# Nanobody substitutions against Spiroplasma general stress protein 13

The target is general stress protein 13 from Spiroplasma.

Target sequence: MYDKNNKIIVKITNITPYGAFCRAERADGLIHISEVSDYFVKDIKDFFDIGDEIEVDVLDFNIVRKHLKLSYKNCHPELLKNDDKEIQEIKTAFQNLNKKQNKTDNIENINKINENE

Starting nanobody, numbered sequentially along the chain: EVQLVESGGGLVEAGGSLRLSCVASGLYSSLKIMAWFRQVPGQEREFVSHILWKVGPAYYADSVKGRFTISRDNAKNAMYLQMNELKPDDTAVYYCAATKRNPAPGTGAEDYDFWGQGTQVTVSS

Modelled complex:
Amino acid sequence: MYDKNNKIIVKITNITPYGAFCRAERADGLIHISEVSDYFVKDIKDFFDIGDEIEVDVLDFNIVRKHLKLSYKNCHPELLKNDDKEIQEIKTAFQNLNKKQNKTDNIENINKINENE
Amino acid sequence: EVQLVESGGGLVEAGGSLRLSCVASGLYSSLKIMAWFRQVPGQEREFVSHILWKVGPAYYADSVKGRFTISRDNAKNAMYLQMNELKPDDTAVYYCAATKRNPAPGTGAEDYDFWGQGTQVTVSS
Repeated sequence: MYDKNNKIIVKITNITPYGAFCRAERADGLIHISEVSDYFVKDIKDFFDIGDEIEVDVLDFNIVRKHLKLSYKNCHPELLKNDDKEIQEIKTAFQNLNKKQNKTDNIENINKINENE
Repeated sequence: EVQLVESGGGLVEAGGSLRLSCVASGLYSSLKIMAWFRQVPGQEREFVSHILWKVGPAYYADSVKGRFTISRDNAKNAMYLQMNELKPDDTAVYYCAATKRNPAPGTGAEDYDFWGQGTQVTVSS
């Protein structure tokens, strides 16, 4: 589903100086250069190659055009400045605890996840 | 195709420091992410830290943030983990890992394609 703030896997189909074009299962999308990193991006090809399958955050989905606006940096807190970095680090830690829970169901792990919320 | 060799493990007292090294060889130019994992016997490998290989930014597990620093030396094709203020709970085998894929930070070991042999870190109280 392409709801805002969902994380999805996309395939890089083309790289330009202003962004990386992507394909998802039912839509095309763009990672604008400003969504690659909050820090200076010398070359988008330092981050991606054509054909790469990467995890991205959905910023917006135009249902009529079937076009996604995507963020790479929202999946990588190390590429965000201050306040955004802290928020995404919390979200990433929560997602990783959920993945552990799915692999090794354990009552103590469930309690730890609740504690982190 | 990519070989990773760790070094720098050992025995250290609580509060002490160690620096781990991981040297990459082979077809390492296509690597996207390098990471450190650790493992206590009977448990799954635990994510410690990763570095975006070409661009440099790093991400840390909460349990080591502020105490551990990952870095890269391009000239030596080496990744380091500076471990400060070590605790007995940091005792584990530490593994260097790498991937040509682009997994999210803190994902599990299954997202990494290449692994070193591991180096033992033991922190005594």

All structures and effects on binding here are computed rather than measured, and may be mistaken.

## P103A

The first variant replaces Pro103 in the binder's CDR3 with alanine. The starting design has no reliable placement on the target, so the proline has no assignable contacts. Predicted binding is essentially unchanged. The variant is just as hard to place, and the start remains the working design.

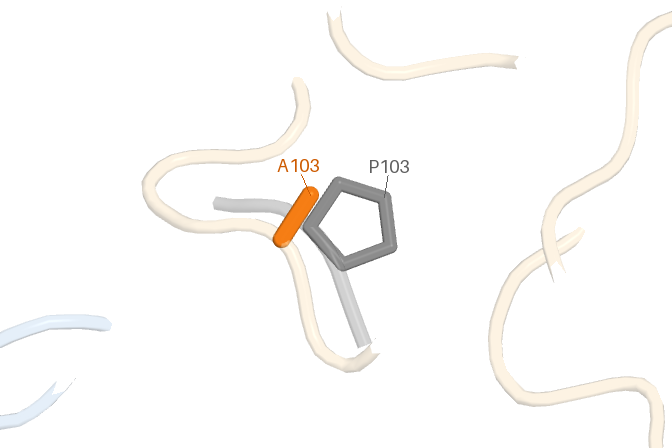
P103A, with the old side chain gray and the new one orange; target residues, blue in close-ups, are too distant to appear here. Only one of the repeated predictions is pictured each time, with dashes for its possible hydrogen bonds; the description keeps to bonds found in a majority of the models.

## L52W

Leu52 in CDR2, also without defined contacts, becomes tryptophan. The substitution is predicted to improve binding and enters the working design. The nanobody now takes a definite position, with Trp52 against target Phe47, Tyr72, His76, Glu78 and Leu79 and hydrogen-bonded to Glu78. A broad ring probably covers this largely aromatic patch better than leucine can.

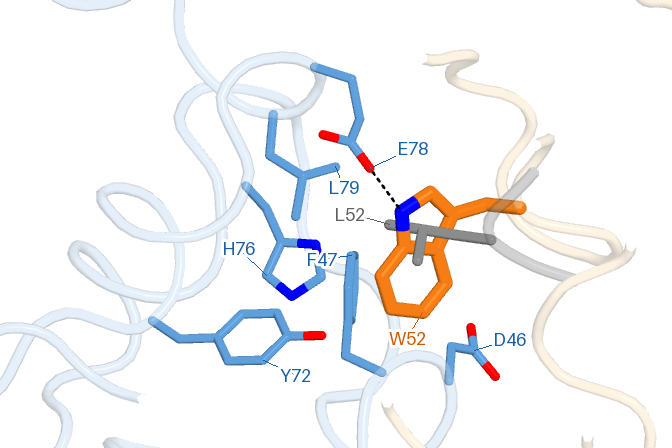
L52W among target Phe47, Tyr72, His76, Glu78 and Leu79.

## H50G/K54D/N102T

In CDR2, His50 hydrogen-bonds to target Glu78, and Lys54 forms a salt bridge with target Asp46. In CDR3, Asn102 lies against target Ile54 and Tyr72, hydrogen-bonding to that tyrosine and to the backbone of target Phe47. Replacing them with glycine, aspartate and threonine is predicted to weaken binding greatly.

No credible complex emerges, and the variant is dropped. Lost hydrogen bonds and a negative charge facing target Asp46 are plausible causes, but their effects cannot be separated.

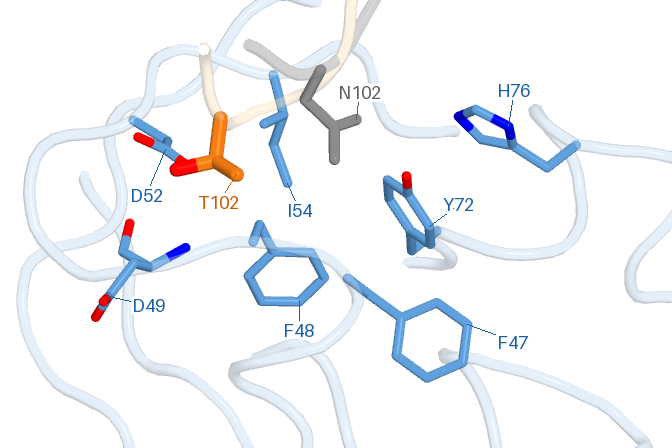
N102T laid onto the earlier design's pose, near target Phe47, Ile54 and Tyr72.

## P57Y/Y59L/N102I

CDR2's Pro57 rests on target Glu78 and Leu79, and its Tyr59 on target Pro77 and Glu78. They become tyrosine and leucine, while isoleucine replaces the binder's hydrogen-bonding Asn102. Predicted affinity is much lower, so the working design stands.

The variant cannot be placed reliably. Isoleucine lacks the amide that made those bonds, and the reshaped CDR2 may fit poorly against the target helix.

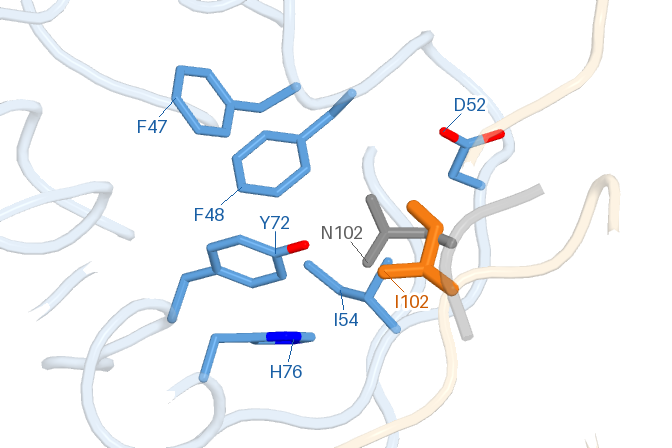
N102I near target Phe47, Ile54 and Tyr72.

## A58S/E110D

Ala58 in CDR2, which grazes target Glu78, becomes serine. Glu110 in CDR3, which lies against target Lys103 in a salt bridge, shortens to aspartate. The variant performs about the same in silico and is not adopted.

Ser58 keeps the glancing contact, while Asp110 has no lasting partner on the target. The salt bridge may contribute little, as is common for exposed charge pairs.

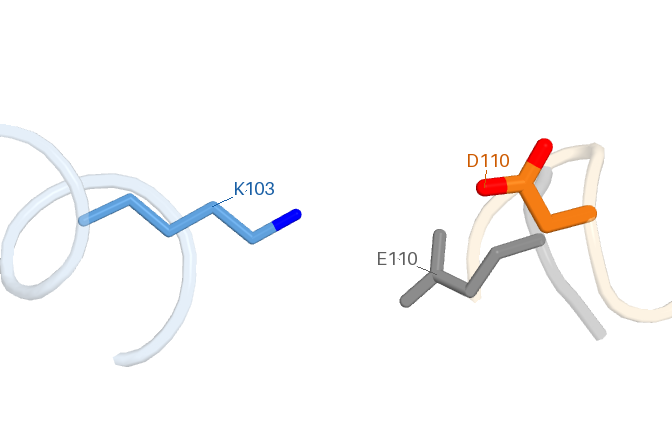
E110D beside target Lys103.

## W52F/A109P

Binder Trp52, on the aromatic patch and hydrogen-bonded to target Glu78, becomes phenylalanine. Ala109 in CDR3, with no persistent target contact, becomes proline. Together they are predicted to strengthen binding, and both carry forward.

Phe52 touches the same five target residues without the hydrogen bond, which therefore seems dispensable. Binder Lys54 gains packing against target Asp46. Pro109 stays off the interface but may stiffen its loop, so either substitution could account for the gain.

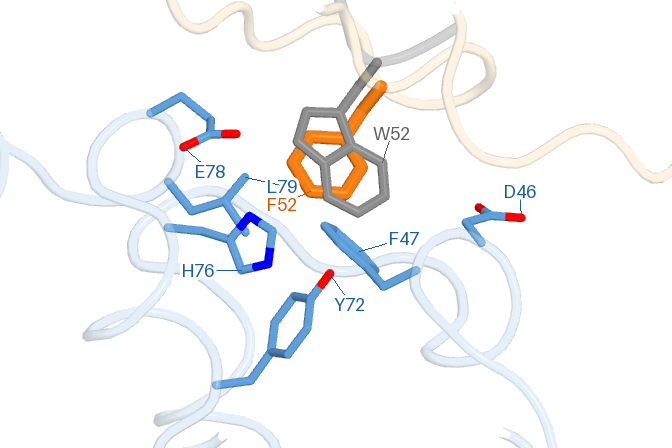
W52F among target Phe47, Tyr72, His76, Glu78 and Leu79.

## F52W/P105R

Binder Phe52 returns to tryptophan on the aromatic patch, and arginine replaces CDR3's Pro105, which sits against target Cys75 and His76. This variant is predicted to bind far worse and is set aside.

It has no dependable binding geometry. Since tryptophan was accommodated earlier, suspicion falls on the change at 105 in this particular loop, or on the combination.

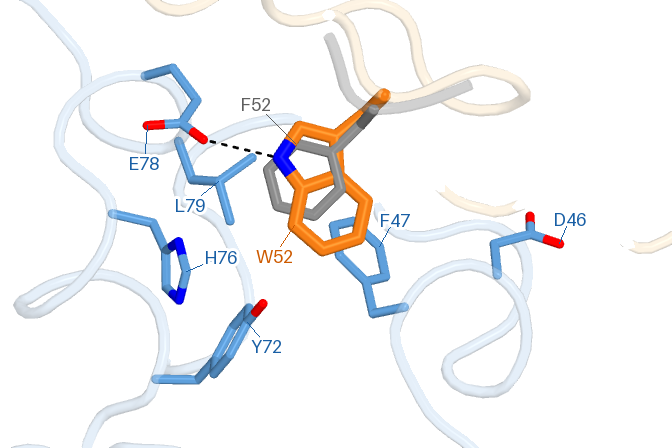
F52W with target Phe47, Tyr72, His76, Glu78 and Leu79.

## P103S/P105I/G106E

Three CDR3 residues change to serine, isoleucine and glutamate. Pro103 brushes target His76, Pro105 rests on target Cys75 and His76, and Gly106 just reaches target Asn96. The set is predicted to impair binding severely and is not kept.

The nanobody loses its defined placement. Removing two prolines and a glycine alters the backbone's preferences considerably and may disrupt the loop's shape.

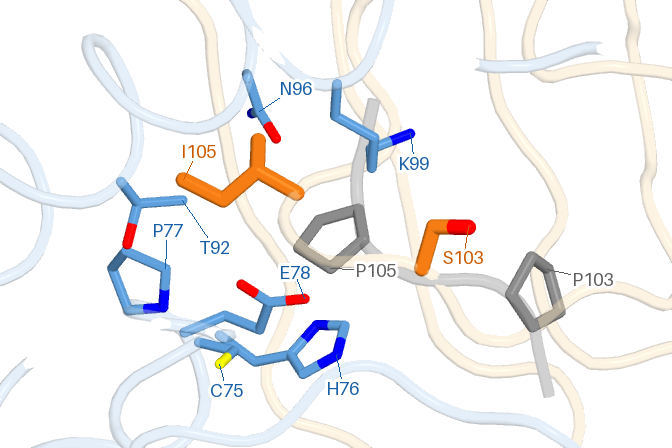
P105I and P103S, with target residues including Cys75, His76 and Asn96.

## F52M/Y59F/N102D

Methionine replaces binder Phe52 on the aromatic patch, and binder Tyr59, against target Pro77 and Glu78, loses its hydroxyl. Binder Asn102, bonded to target Phe47 and Tyr72, becomes aspartate. The variant underperforms badly in silico, leaving the working design unchanged.

No trustworthy pose remains. Aspartate cannot donate a hydrogen bond as asparagine does, and methionine offers no flat ring, but no single substitution can be blamed.

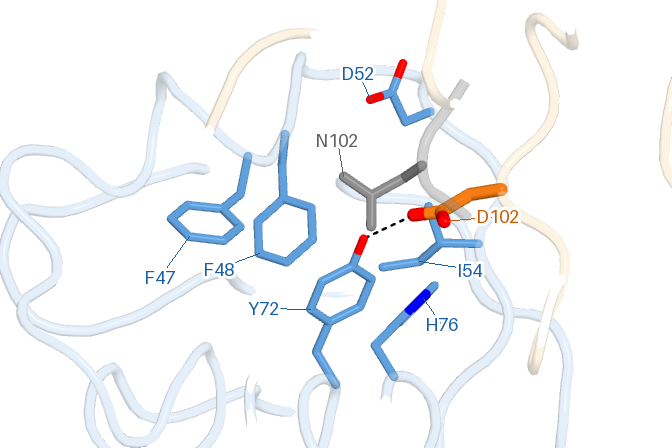
N102D near target Phe47, Asp52, Ile54 and Tyr72.

## N102G/A104P/P105R

In CDR3, glycine replaces Asn102, removing the side chain that meets target Phe47, Ile54 and Tyr72. Ala104, lightly touching target Glu55 and His76, becomes proline. Pro105, against target Cys75 and His76, becomes arginine. Predicted affinity is much higher, and this becomes the working design.

The pose shifts. The backbone of binder Gly102 hydrogen-bonds to target Asp52, and binder Pro104 makes a main-chain hydrogen bond with the backbone of target Glu55. Binder Arg105 only skims target Glu55, Cys75 and His76, while Lys32 in CDR1 gains a hydrogen bond to the backbone of target Lys45.

Glycine's freedom and a relocated proline probably let the loop present its backbone to the target. Other replacements at 102, and P105R itself, appeared in unfavorable variants, so the benefit may depend on the combination.

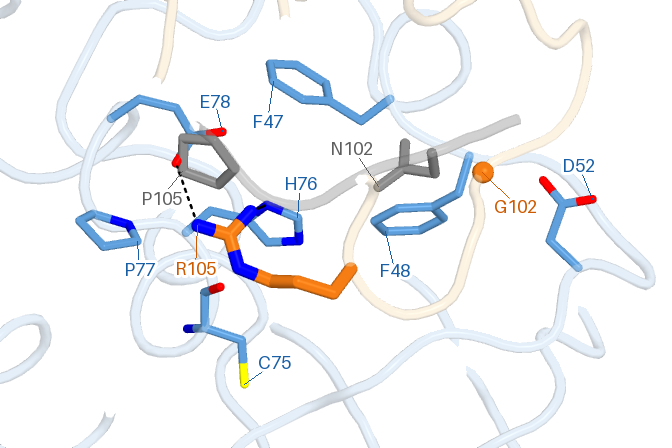
N102G and P105R, with target residues including Phe47, Asp52, Cys75 and His76.

## P103A with Gly102, Pro104 and Arg105

Binder Pro103, now in faint contact with target Glu53 and Ile54, again becomes alanine. This time the substitution is predicted to weaken binding, and proline stays.

Ala103 grazes target Tyr72, and binder Lys32 gains contact with target Asp46. Proline probably matters now because it braces the loop between the two residues that make backbone hydrogen bonds.

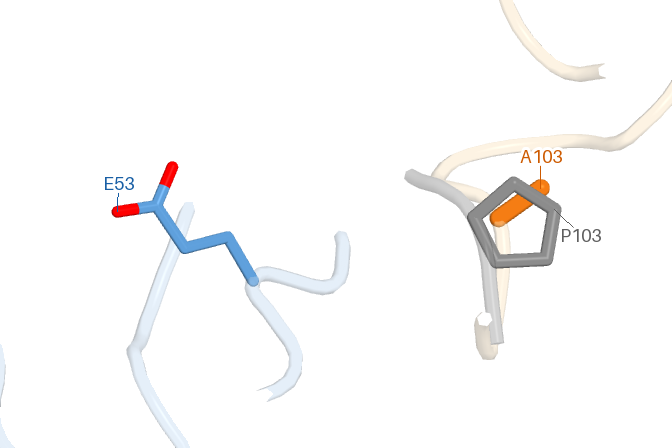
P103A beside target Glu53.

## F52W/G106F

Tryptophan replaces binder Phe52 on the aromatic patch, and phenylalanine replaces CDR3's Gly106, now without a consistent target contact. Predicted affinity falls sharply, and neither is retained.

Trp52 recovers its hydrogen bond to target Glu78 but lacks the contact with target His76, which Phe106 now touches. Binder Lys32 gains a salt bridge with target Asp49. These additions may fail to offset crowding or the loss of glycine's flexibility.

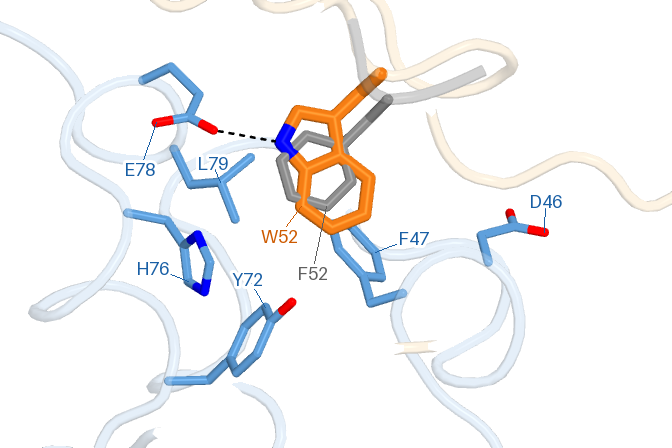
F52W near target Phe47, Tyr72, His76, Glu78 and Leu79.

## Y28F/F52W/P103A

Tyr28 in CDR1, with no stable target contact, becomes phenylalanine. Binder Phe52 on the aromatic patch becomes tryptophan, and binder Pro103, skimming target Glu53 and Ile54, becomes alanine. The variant is predicted to bind worse and is discarded.

Phe28 remains off the interface, and Trp52 again trades target His76 for a bond to Glu78. Ala103 lightly touches target Glu53, Ile54, Tyr72 and His76. Binder Lys32 gains packing with target Asp46 and a salt bridge with target Asp49, while binder Lys54 loses its packing on that Asp46. P103A alone gives a comparable decline, so the other substitutions need not be harmful.

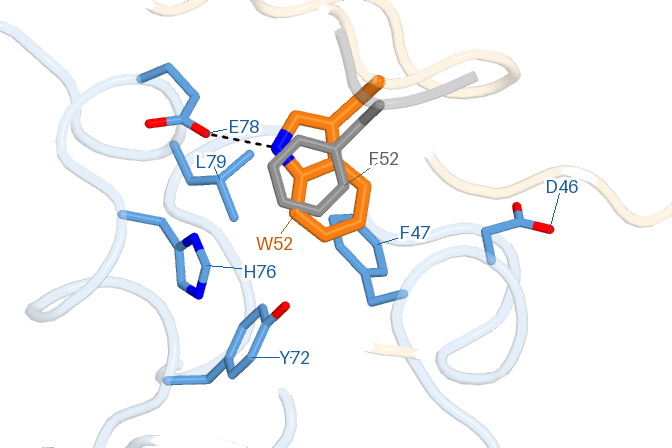
F52W surrounded by target Asp46, Phe47, Tyr72, His76, Glu78 and Leu79.

## D111N

Asp111 in CDR3, which has no sustained contact with the target, becomes neutral asparagine. This is predicted to impair binding greatly, so aspartate stays.

Asn111 also lacks a target partner, yet the pose shifts. Direct contacts do not explain the loss; the charge may help organize the loop.

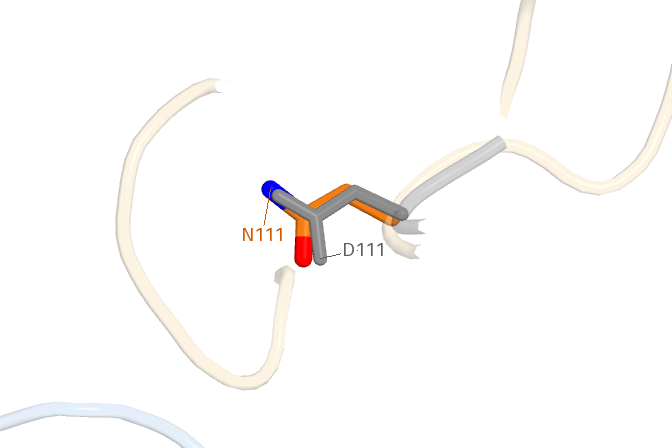
D111N, with no target residue near enough to draw.

## G106F

Binder Gly106, without a regular target contact, becomes phenylalanine on its own. The variant is predicted to bind much worse, and glycine is kept.

Phe106 settles against target Tyr72 and His76, while binder Phe52 loses contact with that histidine. The new ring may compete for an occupied patch or strain the loop. This substitution alone could explain the decline with F52W/G106F.

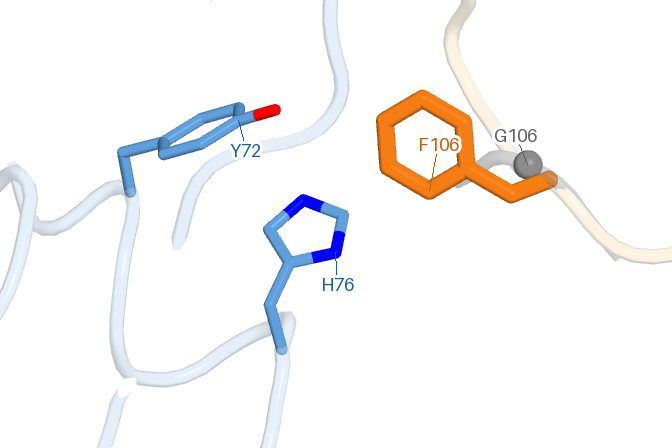
G106F beside target Tyr72 and His76.

## L52F/N102G/A104P/P105R/A109P

The best design overall carries these five substitutions. It has a confidently modelled interface and is predicted to bind far better than the start.

Final sequence: EVQLVESGGGLVEAGGSLRLSCVASGLYSSLKIMAWFRQVPGQEREFVSHIFWKVGPAYYADSVKGRFTISRDNAKNAMYLQMNELKPDDTAVYYCAATKRGPPRGTGPEDYDFWGQGTQVTVSS

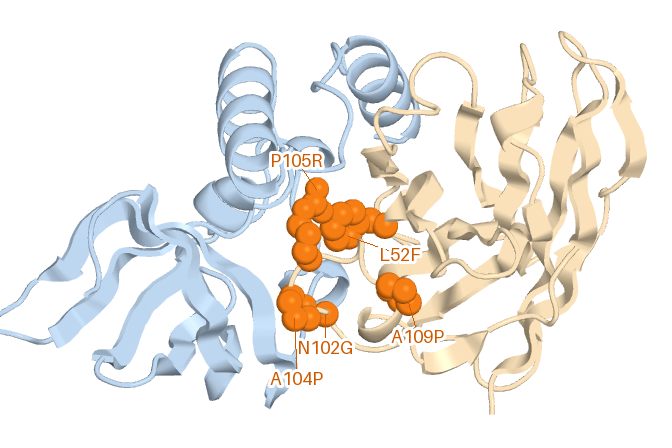
The final complex, with the target pale blue, the binder pale orange and side chains that differ from the start as orange spheres.

The predictions favor an aromatic residue at binder position 52, covering target Phe47, Tyr72, His76, Glu78 and Leu79. Phenylalanine serves well, though it is never compared with tryptophan in isolation. Around it, binder His50 hydrogen-bonds to target Glu78, and the rings of binder Pro57 and Tyr59 cover target Pro77 to Leu79. Binder Lys32, Lys54 and Val55 supply positive charge and packing along target Lys45 to Phe48.

In CDR3, the predictions appear to favor backbone shape over bulk: Gly102, Pro103 and Pro104, accompanied by Arg105, present main-chain hydrogen bonds to target Asp52 and Glu55. They also favor keeping Gly106 and Asp111, although neither holds the target directly. With this loop, the changes to avoid on predicted affinity are alanine at 103, a bulky ring at 106 and neutral asparagine at 111.